# Minibinder design against hydrogenase maturation peptidase HycI

The target was hydrogenase maturation peptidase HycI from unclassified Elusimicrobiota.

Target sequence: MDEEIKKEITPEGETVIVCIGSELRGDDGLGPYVGARLKAMGQAEGIRHKAMDQAQGLRREGEESKFEVINAFSVIENYLDKIISSKPRKLIIVDAAFFGGKPGEMKILPPDKLSSYKIVSTHSFPLEVLLGIIKEDLPDLKIVILGVQPENIDYKEGLSPDAKASAGEIIAFFNSL

Starting binder sequence: MSRRDRERERRRNARTAAEWLAKRLERAQASGNEELVEQLALLLRYMIKNGRIPVDPELFRLVRPR

Structure prediction before any mutation:
């Protein structure tokens, strides 16, 4: 994974990761695939951390996970209250996007120029408008959009090999933190 | 959880989200934040049009263009 991408998706303060897409549409399922695995890792890590503190007699007040994960699927609008109420410093969107790259290629998409990409071709409502609503409550929020180029978004379940490999890189990166 | 149960939960969540957004729309109208009013109305109309929430006369009146 490109070092510039790693820098952009590194958590900063309170960070929320929102995964978007449809598991019924080929590589549009990449977001939910990542989201499910990140949520599972966070739950397992939280259990081990609590058990370790109790076994060692240590109590770290205020210790929380480095990021919160929301697996929004195709209904990110249902999570606007949760996102805004979390008061994050950084919001990371993981989604499939057509930006003229090769299948599985990753790109940081500028949040104010989303109309220049076919990101909304996999969703019926403009993500740019949703992000604008969030920024009204959180004007200092840093928004990072990680787009992954799909091979296809055909009506079928399962990621193509290139999309699955890129999802694995994203998951491994967040797991390494 | 069955597919029917998951769909029922999704609809409840969408209704709750729409109610939260409608309150924000009213607040934006009261404060004269016209751009936010337009954005919230767009989103609420989208949610109604795509069957994510039922048509509600009060919500419909709130999101109609003037």
């Amino acid at each position: 994974m490109d070092e510039e991408i790693k820098k952009e998706i590194t958590p900063e303060g309170e960070t929320v990761i929102v995964c978007i897409g449809s598991e019924l549409r080929g590589d549009d399922g990449l977001g939910p695939y990542v989201g499910a695995r990140l949520k599972a890792m966070g739950q397992a890590e939280g259990i081990r951390h609590k058990a370790m503190d109790q076994a060692q007699g240590l109590r770290r007040e205020g210790e929380e996970s480095k990021f919160e994960v929301i697996n929004a699927f195709s209904v990110i609008e249902n999570y606007l209250d949760k996102i805004i109420s979390s008061k994050p410093r950084k919001l990371i969107i993981v989604d499939a996007a057509f930006f003229g790259g090769k299948p599985g290629e990753m790109k940081i998409l500028p949040p104010d120029k989303l109309s220049s990409y076919k990101i909304v071709s996999t969703h019926s409502f403009p993500l740019e408008v949703l992000l604008g609503i969030i920024k009204e409550d959180l004007p200092d929020l840093k928004i990072v959009i990680l787009g992954v180029q799909p091979e296809n978004i055909d009506y079928k379940e399962g990621l193509s090999p290139d999309a699955k490999a890129s999802a694995g890189e994203i998951i491994a990166f967040f797991n390494s933190l | 959880m069955s597919r029917r149960d998951r769909e029922r939960e999704r609809r409840r969540n969408a209704r709750t989200a729409a109610e939260w957004l409608a309150k924000r729309l009213e607040r934006a109208q009261a404060s004269g934040n016209e751009e936010l009013v337009e954005q919230l109305a767009l989103l609420l109309r989208y949610m109604i049009k795509n069957g994510r929430i039922p048509v509600d006369p009060e919500l419909f009146r709130l999101v109609r263009p003037r």

All structures and outcomes described here were computed, and none was measured in an experiment.

Step 1. Against the starting design, p.Arg24Gln + p.Asn33Ala was predicted to leave a much poorer binder. Arg24, in the binder's first helix, had formed a salt bridge with target Asp137, and Asn33, in the following loop, had hydrogen-bonded to target Glu136. Glutamine lacks the charge for the first contact and alanine the polar group for the second. The variant could not be placed reliably on the target, and either loss may have been responsible.

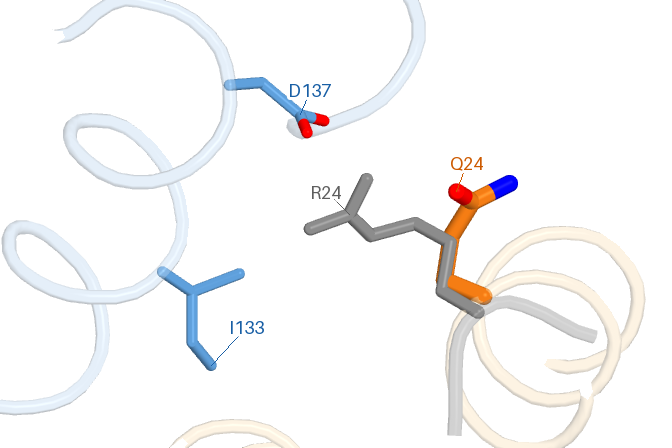
Close-up of p.Arg24Gln near target Ile133 and Asp137, with the old side chain gray, the new one orange and target residues blue. Each close-up shows one of several predicted models, with close polar atoms joined by dashes; some don't hold up in repeat predictions, and the text doesn't count them.

Step 2. What p.Arg24Ser did to predicted binding was weaken it greatly. Serine is too short and uncharged to replace the salt bridge to target Asp137, and no dependable binding arrangement emerged. Since this change came alone, it suggested that the interface relied on a long, positive side chain here.

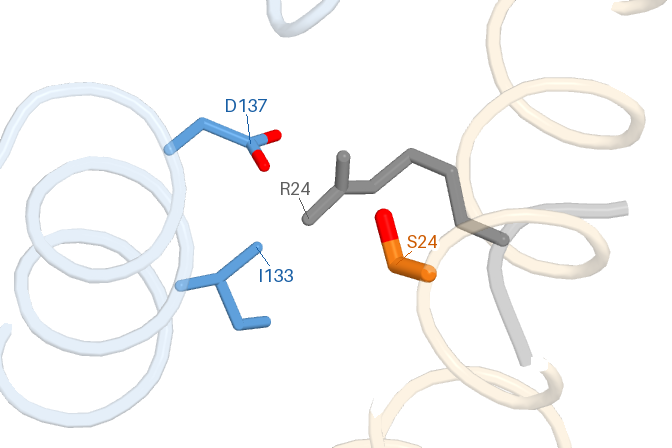
Close-up of p.Arg24Ser near target Ile133 and Asp137.

Step 3. The modelled grip of the p.Trp20Leu + p.Tyr46His variant loosened. Trp20, in the first helix, had lain against target Leu80, Asp81 and Ile84 and hydrogen-bonded to Asp81, whereas leucine only rested on Asp81. In the second helix, histidine kept Tyr46's contact with target Ser124 and Phe125 but lost its hydrogen bond to Ser124. Binder Ala14 and Thr16 gained contact with target Asn78 and Asp81 respectively, while binder Asn33 lost its bond to target Glu136. This step alone could not separate the two changes.

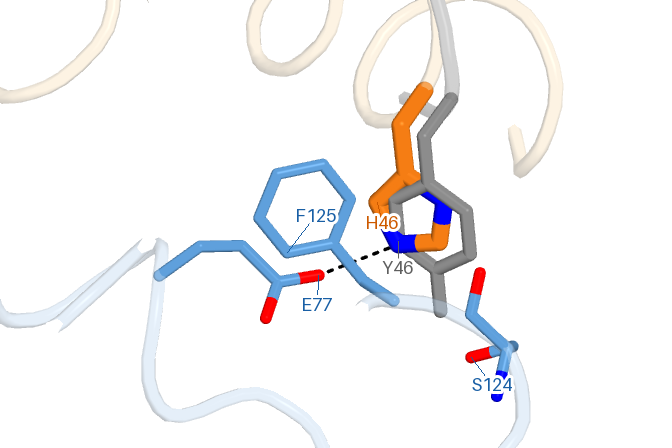
Close-up of p.Tyr46His near target Glu77, Ser124 and Phe125.

Step 4. Against the running best, still the starting design, p.Ala14Leu + p.Leu42Met was predicted to give a far poorer binder. Ala14, in the first helix, had only grazed target Asn78, and Leu42, in the second, had sat against target Phe125. The variant's placement was uncertain. Leucine may have crowded Asn78, or the more flexible methionine may have fitted the aromatic ring less well.

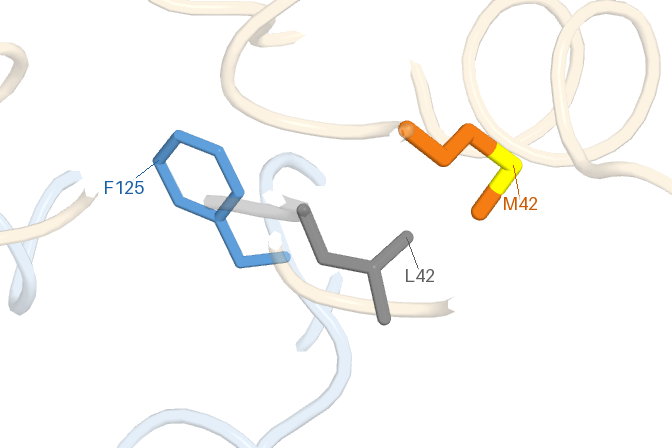
Close-up of p.Leu42Met near target Phe125.

Step 5. The computed effect of p.Met47Leu was to weaken binding sharply. Met47, in the second helix, had rested against target Glu77, and with leucine no reliable complex was found. A slender, unbranched side chain may suit this spot better, although that contact hardly explained so large a loss.

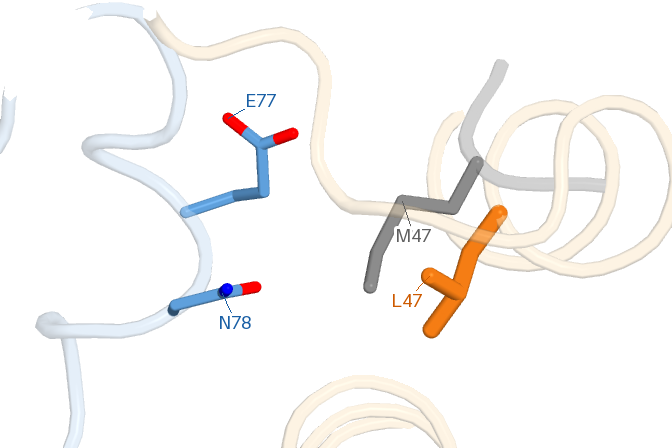
Close-up of p.Met47Leu, laid onto the earlier design's pose, near target Glu77 and Asn78.

Step 6. The predicted grip of the p.Trp20Leu variant neither tightened nor loosened appreciably, and the change was not kept. Leucine again gave up target Leu80, Ile84 and the hydrogen bond to Asp81, while still touching Asp81. Binder Arg24 gained a salt bridge to that aspartate, and binder Arg52 a hydrogen bond to the backbone of target Ser74, perhaps in compensation. This pointed to p.Tyr46His, alone or in combination, as the source of the loss in step 3.

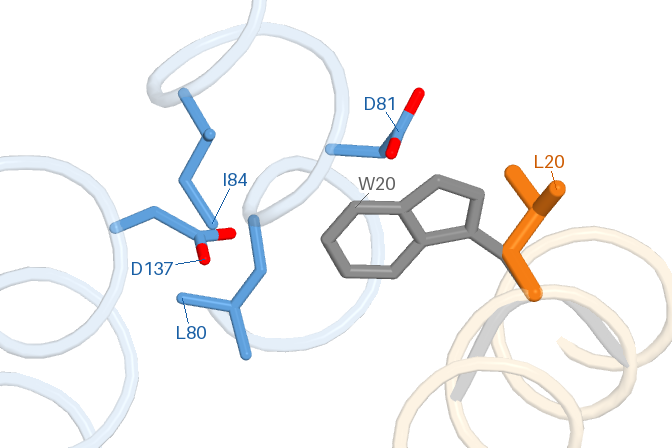
Close-up of p.Trp20Leu near target Leu80, Asp81, Ile84 and Asp137.

Step 7. Against the running best, p.Arg24Phe + p.Arg52His was predicted to leave a much poorer binder. The pair removed the arginines behind two salt bridges, from binder position 24 to target Asp137 and from loop position 52 to target Glu77. The variant had no trustworthy placement. Given step 2, losing the charge at position 24 could have been enough.

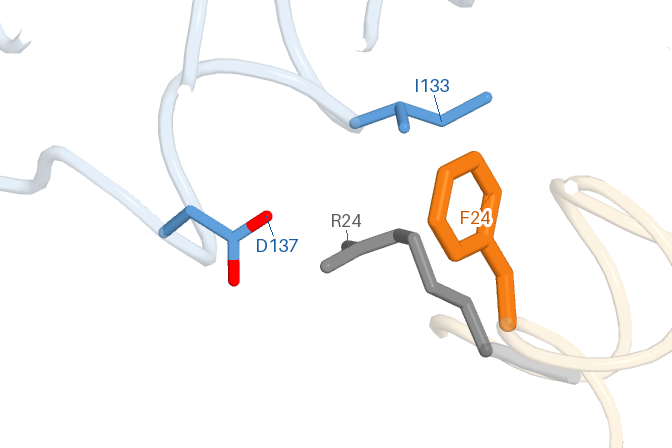
Close-up of p.Arg24Phe, laid onto the earlier design's pose, near target Ile133 and Asp137.

Step 8. What p.Asn13Tyr did to modelled binding was weaken it. Asn13, in the first helix, had just brushed target Asn78. The tyrosine made fuller contact there, and binder Arg52 gained a hydrogen bond to the backbone of target Ser74. These gains did not explain the decline, but they showed that added contact need not improve a design.

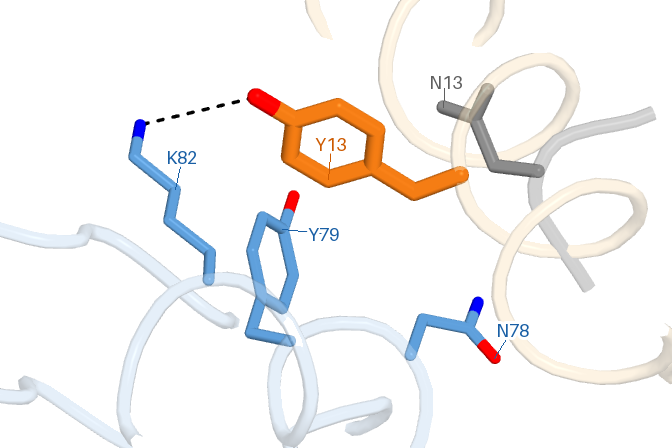
Close-up of p.Asn13Tyr near target Asn78, Tyr79 and Lys82.

Step 9. The predicted grip of the p.Gln39Arg + p.Leu43Trp variant loosened greatly. Both positions lay in the second helix, where Gln39 had contacted target Val129 and Ile133, and Leu43 had nestled among target Glu77, Phe125, Leu130 and Ile133. The variant could not be positioned with confidence. Either a charge on this largely hydrophobic patch or a bulky ring in the leucine's place could have disrupted the fit.

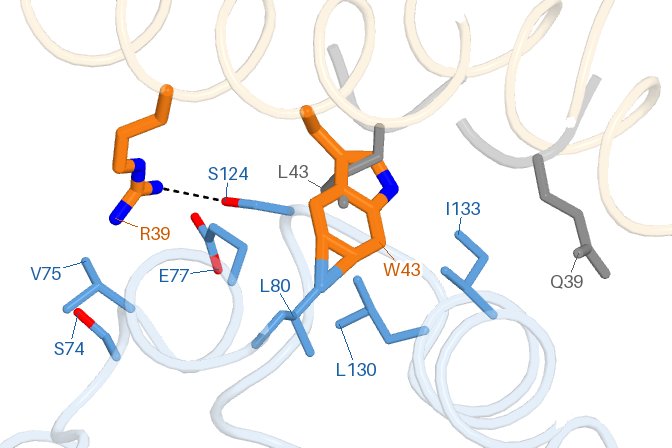
Close-up of p.Gln39Arg + p.Leu43Trp near target residues including Glu77, Leu80, Leu130 and Ile133.

Step 10. Against the running best, p.Leu43Ile was predicted to give a poorer binder. Isoleucine matches leucine in size and hydrophobicity, yet no reliable arrangement was found for it. It branches closer to the backbone and is less favorable in helices, so the hollow lined by target Phe125, Leu130 and Ile133 probably selected for shape as well as hydrophobicity.

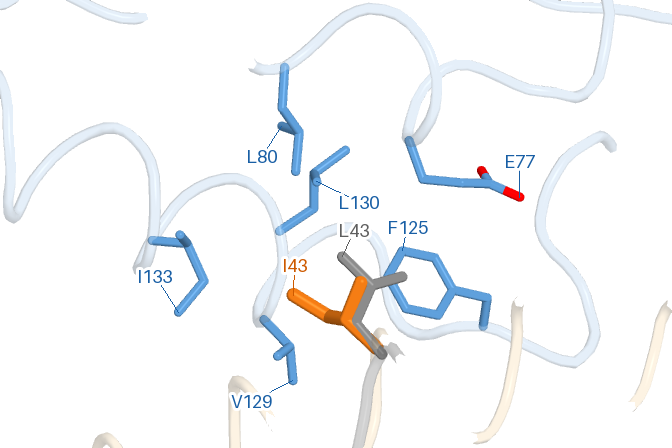
Close-up of p.Leu43Ile near target Glu77, Leu80, Phe125, Val129, Leu130 and Ile133.

Step 11. What p.Arg24Asn + p.Tyr46Thr did to computed binding was weaken it severely. Asparagine could not supply the salt bridge to target Asp137, and threonine lacked the ring that had covered target Ser124 and Phe125. The variant's placement was unresolved. The result fitted the earlier losses at position 24 and so said little about threonine itself.

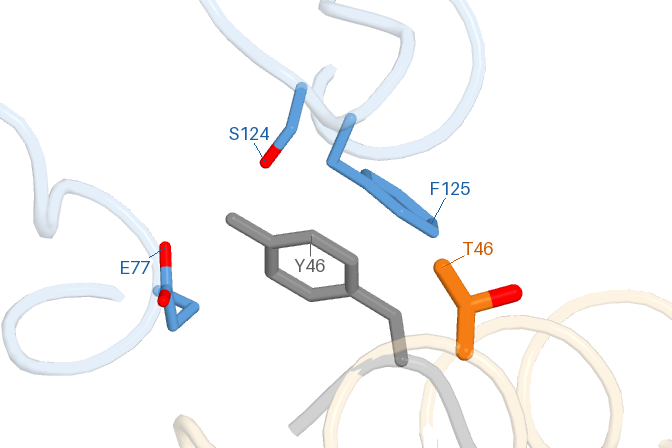
Close-up of p.Tyr46Thr, laid onto the earlier design's pose, near target Glu77, Ser124 and Phe125.

Step 12. The modelled grip of the p.Arg52His variant tightened, and it became the running best. Binder Arg52 had formed a salt bridge with target Glu77, whereas the histidine made no lasting contact with the target. The contacts thus did not account for the gain, but this salt bridge was evidently dispensable. The result also made p.Arg24Phe the likely cause of the loss in step 7.

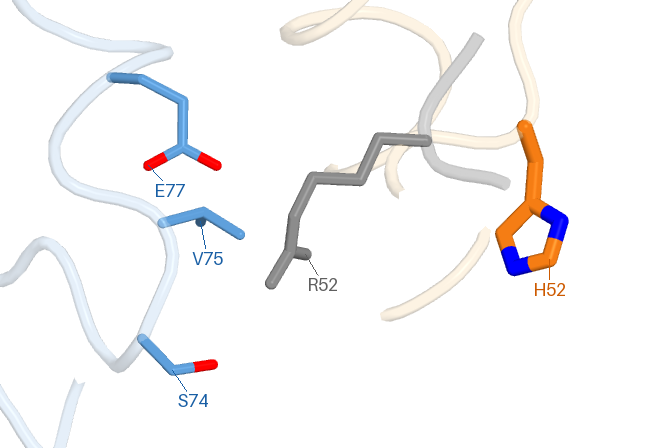
Close-up of p.Arg52His near target Ser74, Val75 and Glu77.

Step 13. Against the running best, now carrying His52, p.Tyr46Lys was predicted to leave a far poorer binder. Lysine replaced the ring that had lain against target Ser124 and Phe125 with a flexible, charged chain, and no convincing complex resulted. Together with the histidine and threonine variants, this suggested that the site favored a large, mostly nonpolar aromatic surface.

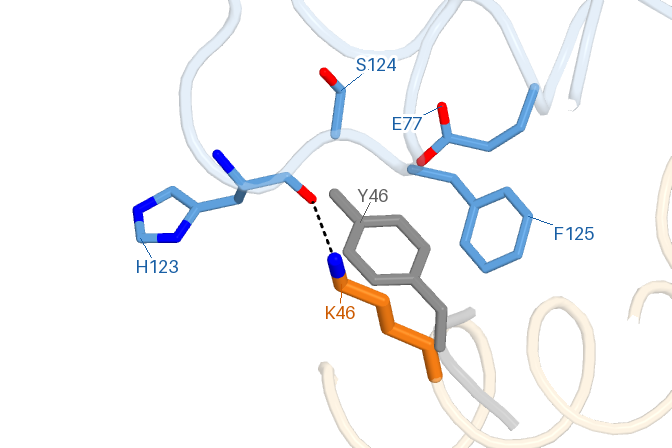
Close-up of p.Tyr46Lys near target Glu77, His123, Ser124 and Phe125.

Step 14. What p.Thr16Lys + p.Ala17Thr did to predicted binding was strengthen it greatly, and both changes joined His52 in the running best. In the first helix, Thr16 had made no consistent contact, whereas lysine lay against target Asp81, a suitable neighbor for a positive charge. Ala17 had simply touched target Asn78. Threonine instead hydrogen-bonded to the target backbone at Asn78, Leu80 and Asp81 and rested on Leu80. Binder Arg10 gained contact and a hydrogen bond with target Asn78, and binder Asn13 met target Tyr79. Meanwhile binder Trp20 lost its hydrogen bond to target Asp81, and binder Leu43 and Met47 lost touch with target Leu130 and Glu77 respectively. The pair plausibly anchored the first helix more firmly, but neither change was tested alone.

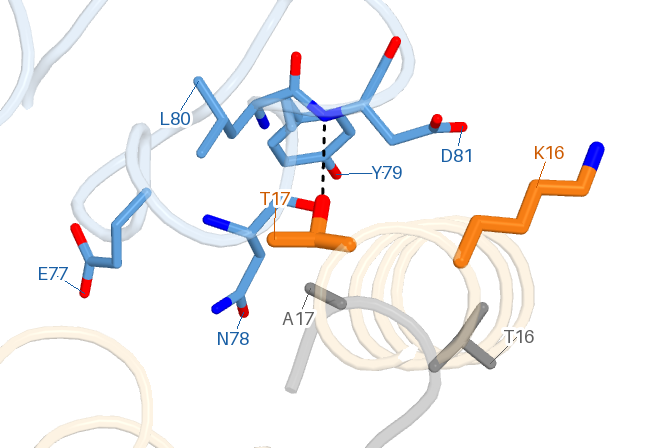
Close-up of p.Thr16Lys + p.Ala17Thr near target Glu77, Asn78, Tyr79, Leu80 and Asp81.

Step 15. The predicted grip of the p.Tyr46Glu + p.His52Glu variant loosened sharply. In the running best, binder Tyr46 lay against target Glu77, Ser124 and Phe125, but its replacement only skimmed Ser124. Binder His52 had by then settled against target Glu77 and Asn78, with a hydrogen bond to the latter, and glutamate kept only the Asn78 interactions. Binder Arg10 also lost its hold on target Asn78, and binder Ala14 its backbone hydrogen bond to that residue. Loss of the aromatic ring and repulsion from target Glu77 were both possible causes.

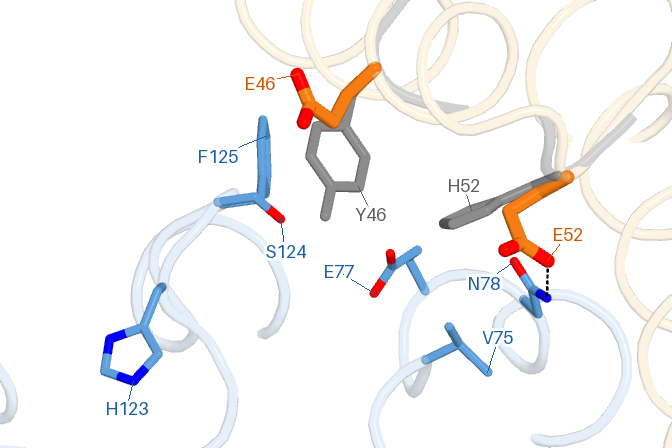
Close-up of p.Tyr46Glu + p.His52Glu near target Val75, Glu77, Asn78, His123, Ser124 and Phe125.

The best design overall came from step 14 and carried p.Thr16Lys + p.Ala17Thr + p.Arg52His. It was predicted to bind far better than the starting design, with a confidently modelled interface.

Final binder sequence: MSRRDRERERRRNARKTAEWLAKRLERAQASGNEELVEQLALLLRYMIKNGHIPVDPELFRLVRPR

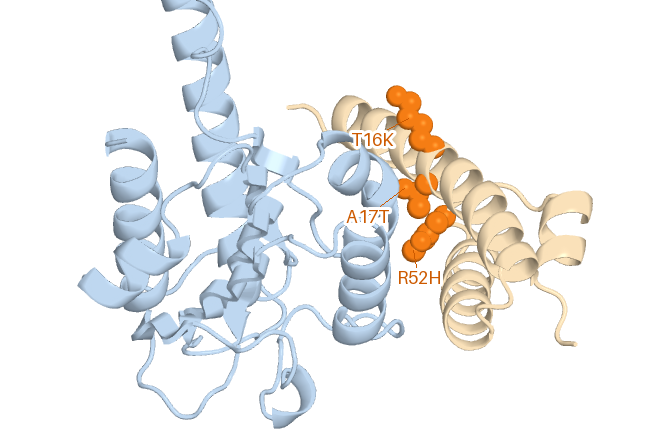
The whole final complex, with the target pale blue, the binder pale orange and side chains that differ from the start shown as orange spheres.

In the binder's first helix, the predictions favored a long, positive side chain at position 24 to pair with target Asp137, since every variant lacking that arginine fared far worse. They also favored Lys16 and Thr17 together, offering a positive charge beside target Asp81 and a small hydroxyl-bearing side chain for the nearby target backbone. Position 20 accepted either tryptophan or leucine, while tyrosine at position 13 was unfavorable. Binder Arg6 and Glu9 formed salt bridges with target Glu23 and Lys39 in the final model, though neither was varied.

In the second helix, the predictions favored leucine at position 43 against target Phe125 and Ile133, tyrosine at 46 across target Glu77, Ser124 and Phe125, and methionine at 47 beside target Asn78. In the following loop, histidine at 52 was preferred to arginine. The changes to avoid were removing the charge at position 24, putting charged or smaller polar residues at 46, and making even conservative hydrophobic swaps at 43 and 47.